# Side-chain swaps in a minibinder against archaeal ribosomal protein uS15

The target is the archaeal small ribosomal subunit protein uS15: MARMHTRKRGRSGSKKVYGVQPSWIQYSKDEVINTIVNLKKSGVPPSVIGIKLRDQYGIPTVKAVLGMKLGKVLSEKGLKDDVPEDLGNLIKRYNNVAKHVELNPKDQANKRGRDLIMAKMLRLVKYYKRTGVLDEKWNLSKVLR

The starting design is a 63-residue minibinder: GEEVKRILRKMRAIVEEMKVKAMQRKVDLEEEENGDYEEYQRVKRRIATYYDILAILSKLIAQ

Co-folded model of the target and the binder:
């Protein structure tokens, strides 16, 4: 009878984070970190990285293996955080305009645009930290480097 | 040479971080009900200075 009640025991929540996941035992912490970094660098969105780790590597959560969330791992490696789309778009626009201003320092219109985009980003970051969407330790300057 | 450029890049990163912190302070002051107007003006001037320094550092690194 025990196996016919798997659904009930599976629900009583005794396993996901408790680390009885054979697959993650196959990987060192460094190997998991390197996989995350490589996937992020190849353009895989963080949500998809989490799915790939679970489905293809048998790692149920990054926190269970590394003691920190996936977004924090990426932040500590200097990779761009998984940010809401509107913030991500502003970051891309800022980087493009800032690069243009460095090459064309006399362009006053783009200097103003650069400053306005930065102000928008900072207000949005403050809002997302207040609402819990971004971690309070998330650092805008590390994404712009 | 290469050692100088490495140092210049480190200086640029430091100034970039100082600039972002100053811009954050500017935004915070704009949202405060009784924000210090004199500090706001000082922060705006500081930000302009950081941009000038960054331009100089980028030019030196490109040489």
């Amino acid at each position: 009878m025990a196996r016919m009640h798997t659904r009930k025991r599976g629900r009583s929540g005794s396993k996901k984070v408790y680390g009885v996941q054979p697959s993650w035992i196959q990987y060192s912490k460094d190997e998991v970190i390197n996989t995350i970094v490589n996937l992020k660098k190849s353009g895989v969105p963080p949500s998809v990285i989490g799915i790939k780790l679970r489905d293809q590597y048998g790692i149920p959560t990054v926190k269970a293996v590394l003691g920190m969330k996936l977004g924090k791992v990426l932040s500590e490696k200097g990779l761009k955080d998984d940010v809401p789309e509107d913030l991500g778009n502003l970051i891309k626009r800022y980087n493009n305009v800032a690069k243009h201003v460095e090459l064309n320092p006399k362009d006053q219109a783009n200097k103003r645009g650069r400053d306005l985009i930065m102000a928008k980003m900072l207000r949005l970051v403050k809002y997302y930290k207040r609402t819990g969407v971004l971690d309070e330790k998330w650092n805008l300057s590390k994404v712009l480097r | 040479g290469e050692e100088v450029k490495r140092i210049l890049r480190k200086m640029r990163a430091i100034v970039e971080e100082m600039k972002v912190k100053a811009m954050q302070r500017k935004v915070d002051l704009e949202e405060e009900e009784n924000g210090d107007y004199e500090e706001y003006q000082r922060v705006k001037r500081r930000i302009a200075t950081y941009y000038d320094i960054l331009a100089i550092l980028s030019k030196l690194i490109a040489q």

The target site combines nonpolar helical residues (M118, A119, L122, L140) with basic ones (R114, R123, K126), acidic ones (E102, D115) and the hydroxyl-bearing Y94 and S141. Loops contribute N139, L144 and R145.

On helix 1 of the starting binder, V20, M23 and V27 rest against target S141, M118 and R123, respectively. Binder K19 hydrogen-bonds to target Y94, while binder D28 and E30 form salt bridges with target K126 and R123. From helix 2, binder Y51 lies against target R114 and hydrogen-bonds to D115.

All structures and binding effects here come from computation rather than experiment. Each trial makes its swaps in the parent sequence, the best binder so far.

## Trial 1

Problem: E30I+E31D: keep or toss, binding-wise?

Solution: Toss; predicted binding worsens. In the parent sequence, E30 pairs with target R123, while E31 only grazes target R123 and K126. The variant has no reliable bound model. Isoleucine cannot form a salt bridge, which may explain the loss, but this trial alone cannot separate the swaps.

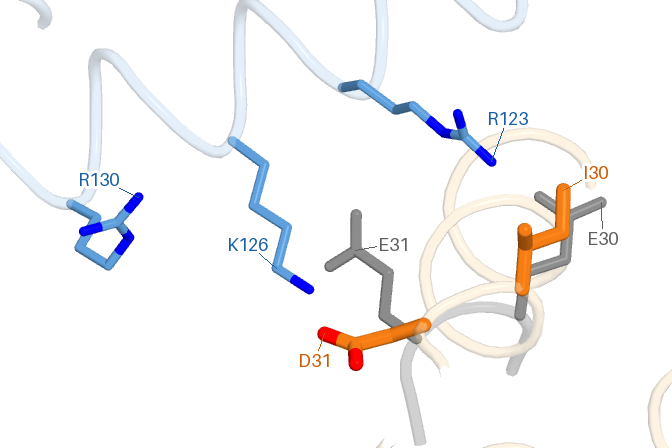
E30I+E31D, with old side chains in gray, new ones in orange, and target R123, K126 and R130 in blue. Dashes in these pictures mark polar contacts in a single prediction; the discussion ignores those that don't recur across predictions.

## Trial 2

Problem: In which direction does E31D alone push binding?

Solution: Upward, by prediction, and E31D enters the parent sequence. Where glutamate only brushed the target, aspartate forms a salt bridge with target R123. The charge is unchanged, so the shorter side chain probably positions it better. The comparison also points to E30I as the harmful swap in trial 1.

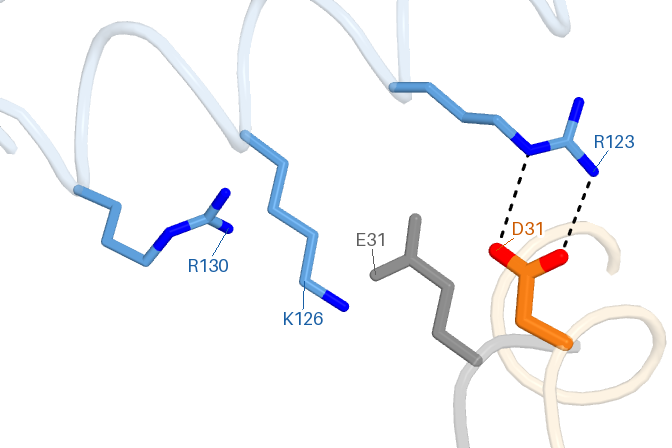
E31D beside target R123, K126 and R130.

## Trial 3

Problem: True or false: V27A+D31L would cost the binder some of its binding to the target.

Solution: True, predicted binding falls sharply. In the parent sequence, V27 nestles against target A119, L122 and R123, and D31 pairs with that same arginine. The variant cannot be placed with confidence. Alanine offers less packing surface and leucine has no charge, so either swap or both could be responsible.

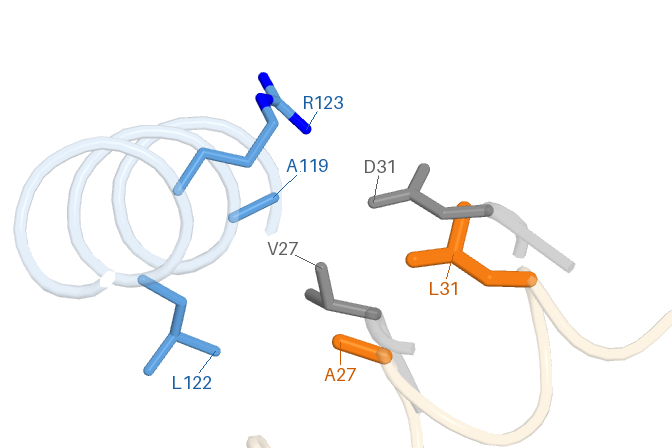
V27A+D31L with target A119, L122 and R123.

## Trial 4

Problem: V27E: keep or toss, as far as binding goes?

Solution: Toss; computed binding is far worse, and no dependable bound arrangement emerges. Binder V27 sits against target A119, L122 and R123. An acid might seem a good match for the arginine, but the other two neighbors are nonpolar, and burying a charge against them is probably costly.

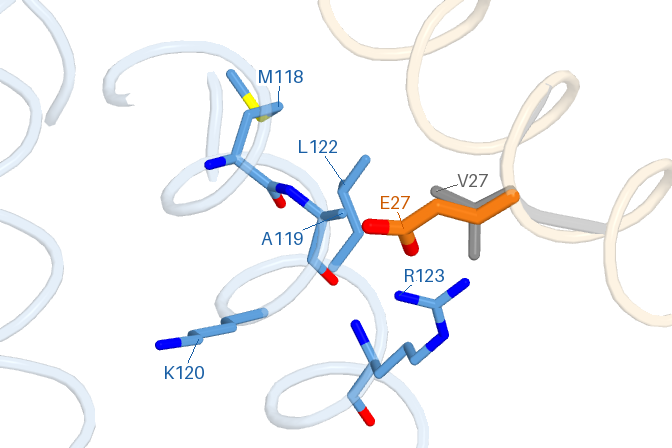
V27E laid onto the parent sequence's pose, with target M118, A119, K120, L122 and R123.

## Trial 5

Problem: In which direction does Y51R push binding?

Solution: Nowhere; predicted binding stays about level, and the parent sequence retains Y51. The tyrosine hydrogen-bonds to target Y94 and R114 and leans on the latter. Arginine instead forms a salt bridge with target D115, while bringing its positive charge close to target R114. The gains and penalties plausibly cancel.

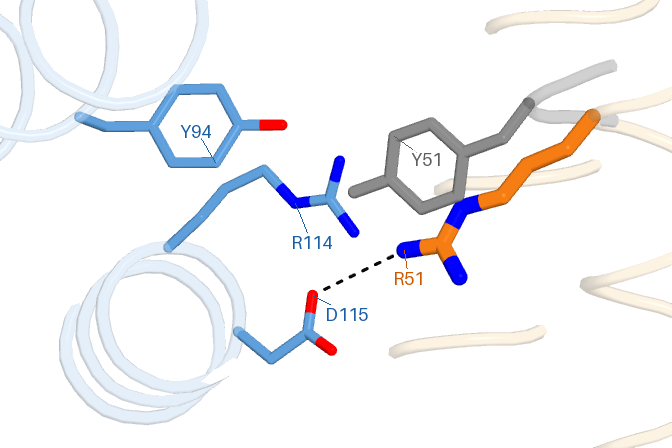
Y51R among target Y94, R114 and D115.

## Trial 6

Problem: True or false: E17H+Q24L would weaken the binder's hold on the target.

Solution: True, some binding is predicted to be lost. Binder position 17 only skims target N139 and S141 with either side chain. At position 24, glutamine lies against target L122, whereas leucine meets target K126. Leaving L122 may be the cost, although neither swap is tested alone.

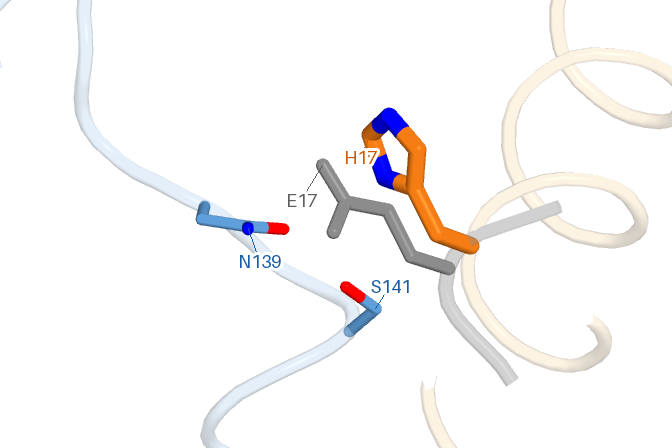
E17H near target N139 and S141.

## Trial 7

Problem: S58H: keep or toss, binding-wise?

Solution: Either. Modelled binding is essentially unaffected, so S58 stays in the parent sequence. Both serine and histidine at this helix 2 position make only marginal contact with target E102, which suggests that the larger ring finds room but adds little.

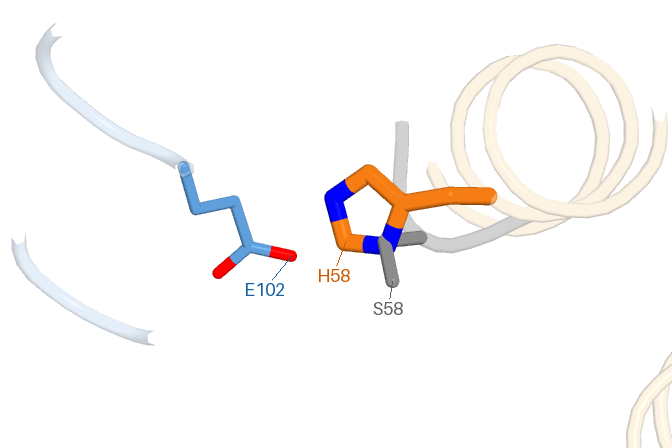
S58H next to target E102.

## Trial 8

Problem: Which way does Q24H move binding?

Solution: Downward, and the predicted drop is large. Binder Q24 rests on target L122, while the histidine variant yields no trustworthy complex. A rigid ring may fit poorly where the flexible glutamine lies, though the known contacts do not explain so large a loss.

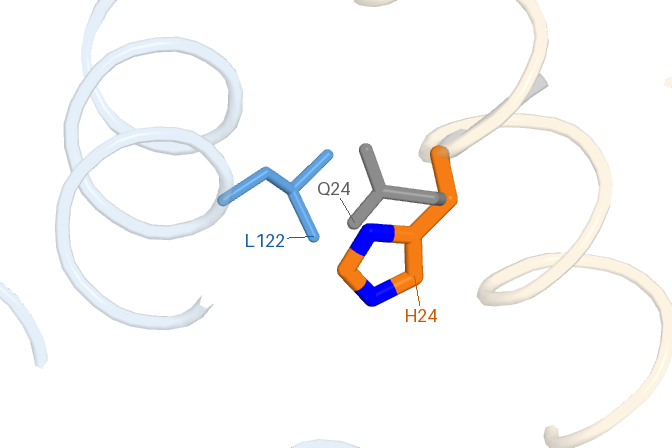
Q24H beside target L122.

## Trial 9

Problem: True or false: V20E+S58A would cost the binder some binding.

Solution: True, much of the computed binding is lost. In the parent sequence, V20 presses against target S141 and S58 hardly reaches target E102. How the variant would sit is uncertain. Since position 58 tolerates histidine, the new charge at packed position 20 is the likelier cause, but that remains an inference.

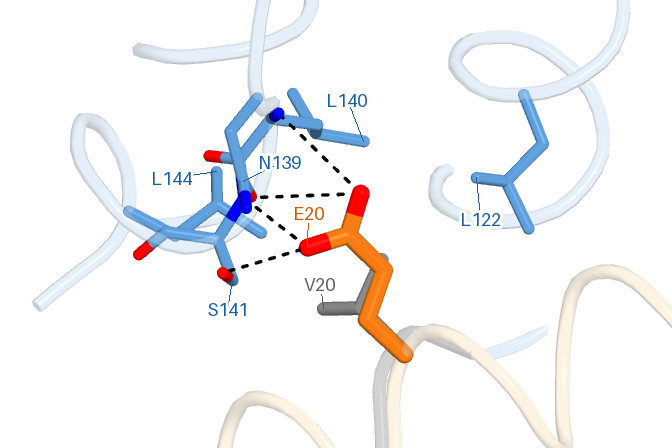
V20E with target L122, N139, L140, S141 and L144.

## Trial 10

Problem: D31W: keep or toss, in terms of binding?

Solution: Toss; predicted binding worsens greatly, leaving no convincing bound model. The swap removes the carboxylate that pairs binder D31 with target R123 and inserts a bulky ring. Together with the leucine in trial 3, this suggests that a hydrophobic side chain is a poor substitute for an acid here.

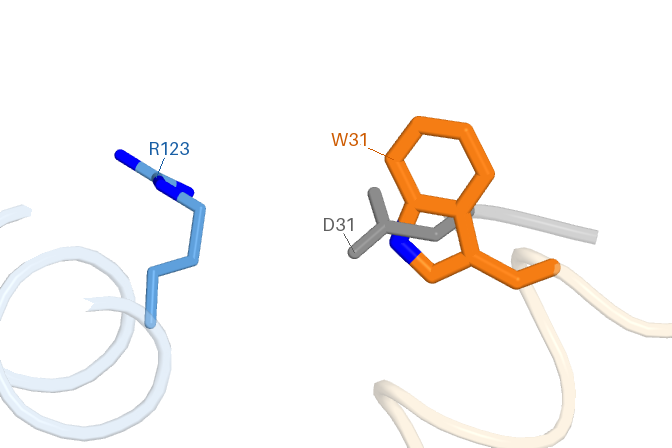
D31W beside target R123.

## Trial 11

Problem: In which direction does V27D push binding?

Solution: Steeply downward, by prediction. Valine's contacts with target A119, L122 and R123 give way to a complex too uncertain to interpret. Both acids now fare badly at binder position 27, so the trouble is probably charge in a largely nonpolar setting, whatever the side chain's length.

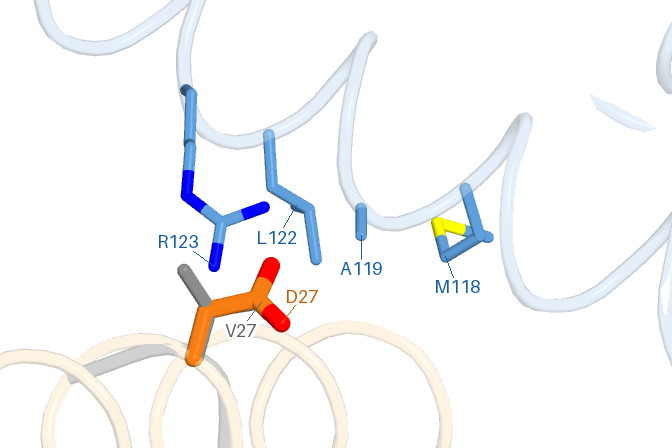
V27D superimposed on the parent sequence's pose, with target M118, A119, L122 and R123.

## Trial 12

Problem: True or false: E16L+K19L would cost the binder some of its binding to the target.

Solution: False; it gains a great deal of predicted binding, and both swaps join the parent sequence. Binder E16 only grazed target S141 and R145, whereas L16 settles against target L144. Position 19 has little contact with target Y94 before or after.

Elsewhere, binder R12 gains a salt bridge with target E102 and a hydrogen bond to the backbone of target R145, while binder Y51 loses its hydrogen bond to target R114. The leucine pairing and the new R12 contacts plausibly both help, but neither swap can be credited alone.

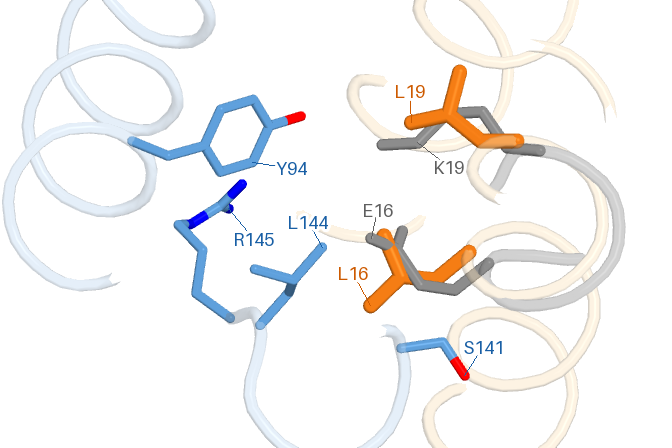
E16L+K19L with target Y94, S141, L144 and R145.

## Trial 13

Problem: R12H+Q24E: keep or toss, binding-wise?

Solution: Toss; modelled binding worsens. Histidine, shorter than arginine and mostly neutral, gives up the salt bridge to target E102 and the hydrogen bond to the target R145 backbone. Binder E24 still lies on target L122, as glutamine does. The contacts implicate position 12, though the added charge at 24 may contribute.

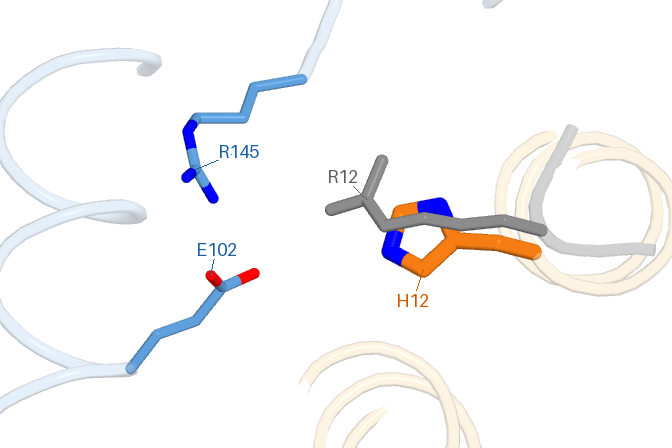
R12H near target E102 and R145.

## Trial 14

Problem: Which way does Q24W push binding?

Solution: Downward, according to the prediction. Tryptophan keeps glutamine's contact with target L122 and extends to target V125 and K126, but binder V27 loses touch with target A119. The large ring may gain its extra surface by disturbing the fit one helical turn away.

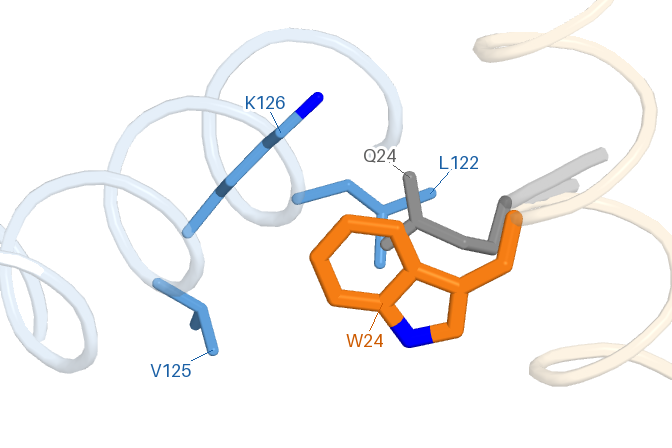
Q24W with target L122, V125 and K126.

## Trial 15

Problem: True or false: V27L would loosen the binder's grip on the target.

Solution: False; predicted binding is retained at about the same level, and the parent sequence keeps V27. Valine at this stage touches target A119 and R123, and leucine reaches L122 as well. Set against the two acids, this suggests that nonpolar character matters more here than the exact shape.

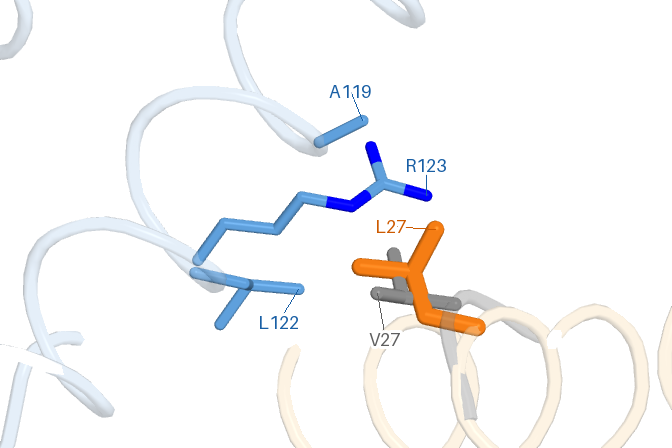
V27L among target A119, L122 and R123.

## Trial 16

Problem: R12Y+E17S: keep or toss, as far as binding goes?

Solution: Toss; computed binding declines. Binder Y12 hydrogen-bonds to target E102 and the R145 backbone and also lies against R145, but it cannot reproduce arginine's salt bridge. Meanwhile, binder S17 scarcely reaches target S141, on which E17 rests. The missing charge pair, the reduced packing or both could account for the decline.

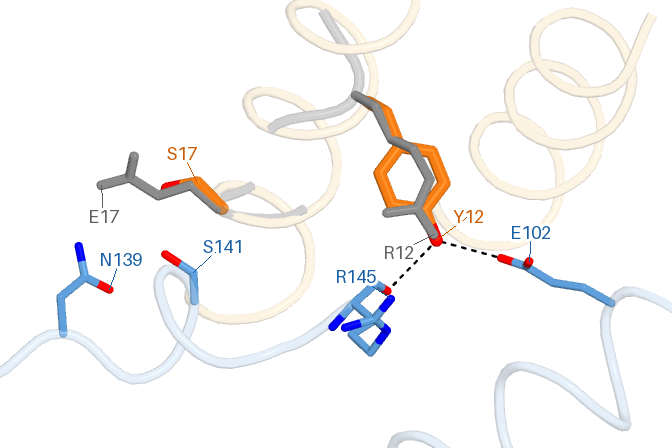
R12Y+E17S with target E102, N139, S141 and R145.

## Trial 17

Problem: In which direction does M23I push binding?

Solution: Far downward, by prediction. Isoleucine preserves methionine's contact with target M118 and adds L122, while binder Y51 trades its hydrogen bond to target Y94 for one to D115. A stiffer, beta-branched side chain may alter how the helices sit, but these contacts do not readily explain the size of the loss.

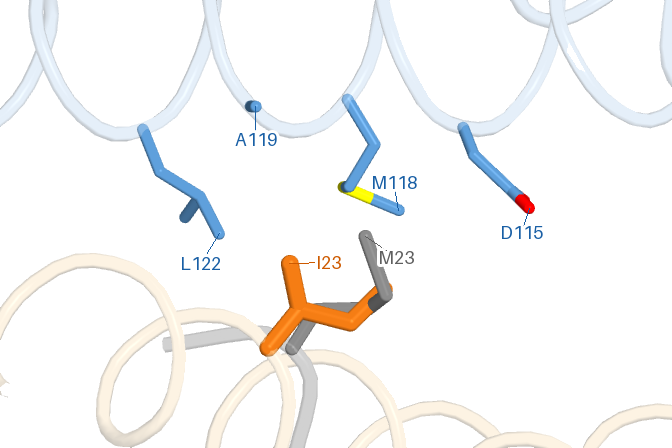
M23I with target D115, M118, A119 and L122.

## Trial 18

Problem: True or false: L16Q would cost the binder some binding.

Solution: False; binding is expected to hold about steady, and L16 remains in the parent sequence. Glutamine exchanges packing against target L144 for a hydrogen bond to the target R145 backbone, and binder V20 loses contact with target L140. The polar bond appears to compensate, so position 16 need not be hydrophobic.

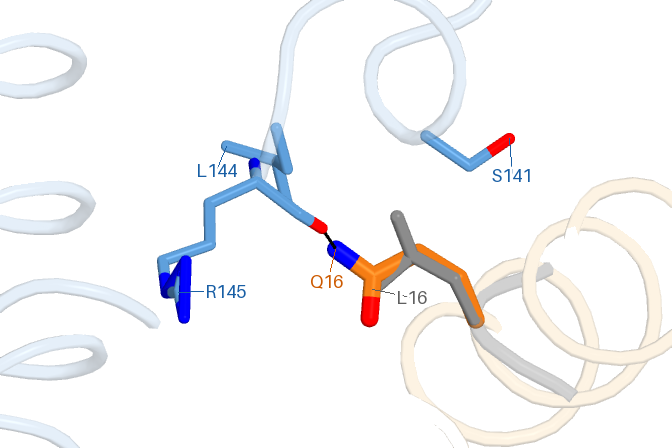
L16Q near target S141, L144 and R145.

## Trial 19

Problem: V20L: keep or toss, binding-wise?

Solution: Toss; predicted binding worsens. Valine touches target L140 and S141, and leucine adds M118 and L144. Binder L16 also gains contact with target S141, and binder E17 forms hydrogen bonds to target N139 and S141. These additions do not explain the decline, although crowding by the larger side chain is one possibility.

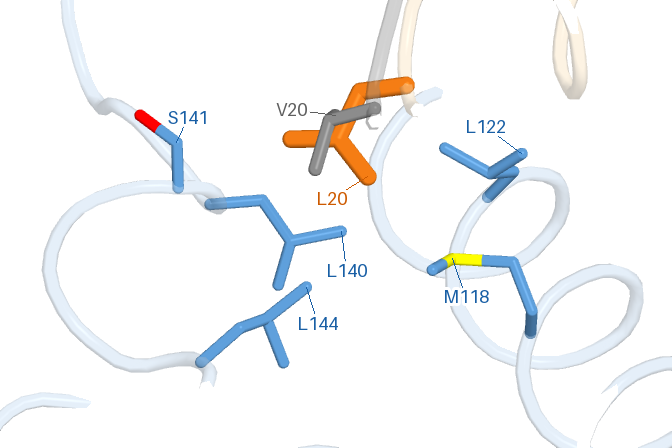
V20L among target M118, L122, L140, S141 and L144.

## The final design

The best design carries E16L+K19L+E31D, from trials 2 and 12, and is predicted to bind far better than the start, with a confidently modelled interface.

Its sequence is: GEEVKRILRKMRAIVLEMLVKAMQRKVDLEDEENGDYEEYQRVKRRIATYYDILAILSKLIAQ

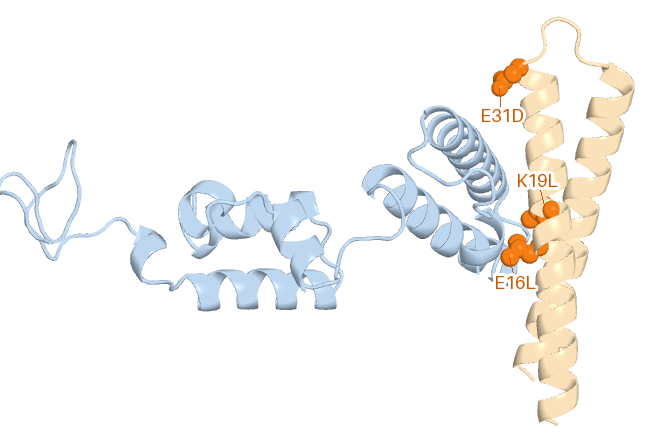
The final complex, with the target pale blue, the binder pale orange and the side chains changed by E16L+K19L+E31D as orange spheres.

## What this target wants from a binder

The predictions favor a helix with a closely fitted, mostly nonpolar middle and a charged anchor on either side. In the middle, binder V20 meets target L140 and S141, M23 meets target M118, Q24 meets target L122, and V27 meets target A119 and R123. Among the residues tried, they prefer compact valine at 20, flexible methionine at 23, glutamine at 24, and either valine or leucine at 27.

At one end, the models favor acids at binder positions 30 and 31 facing target R123, with aspartate preferred at 31. At the other, they favor binder R12 reaching target E102 and the R145 backbone, although its replacements are tested only alongside other swaps. Leucines at binder positions 16 and 19 are favored as a pair, with glutamine about as good at 16. Helix 2 looks more forgiving, accepting arginine at 51 or histidine at 58.

The predictions argue against acids at binder position 27 and probably 20, hydrophobic replacements for the acids at 30 and 31, isoleucine at 23, and rings at 24. They also caution against choosing a side chain simply because it touches more of the target: V20L, M23I and Q24W all do so, and all lower predicted binding.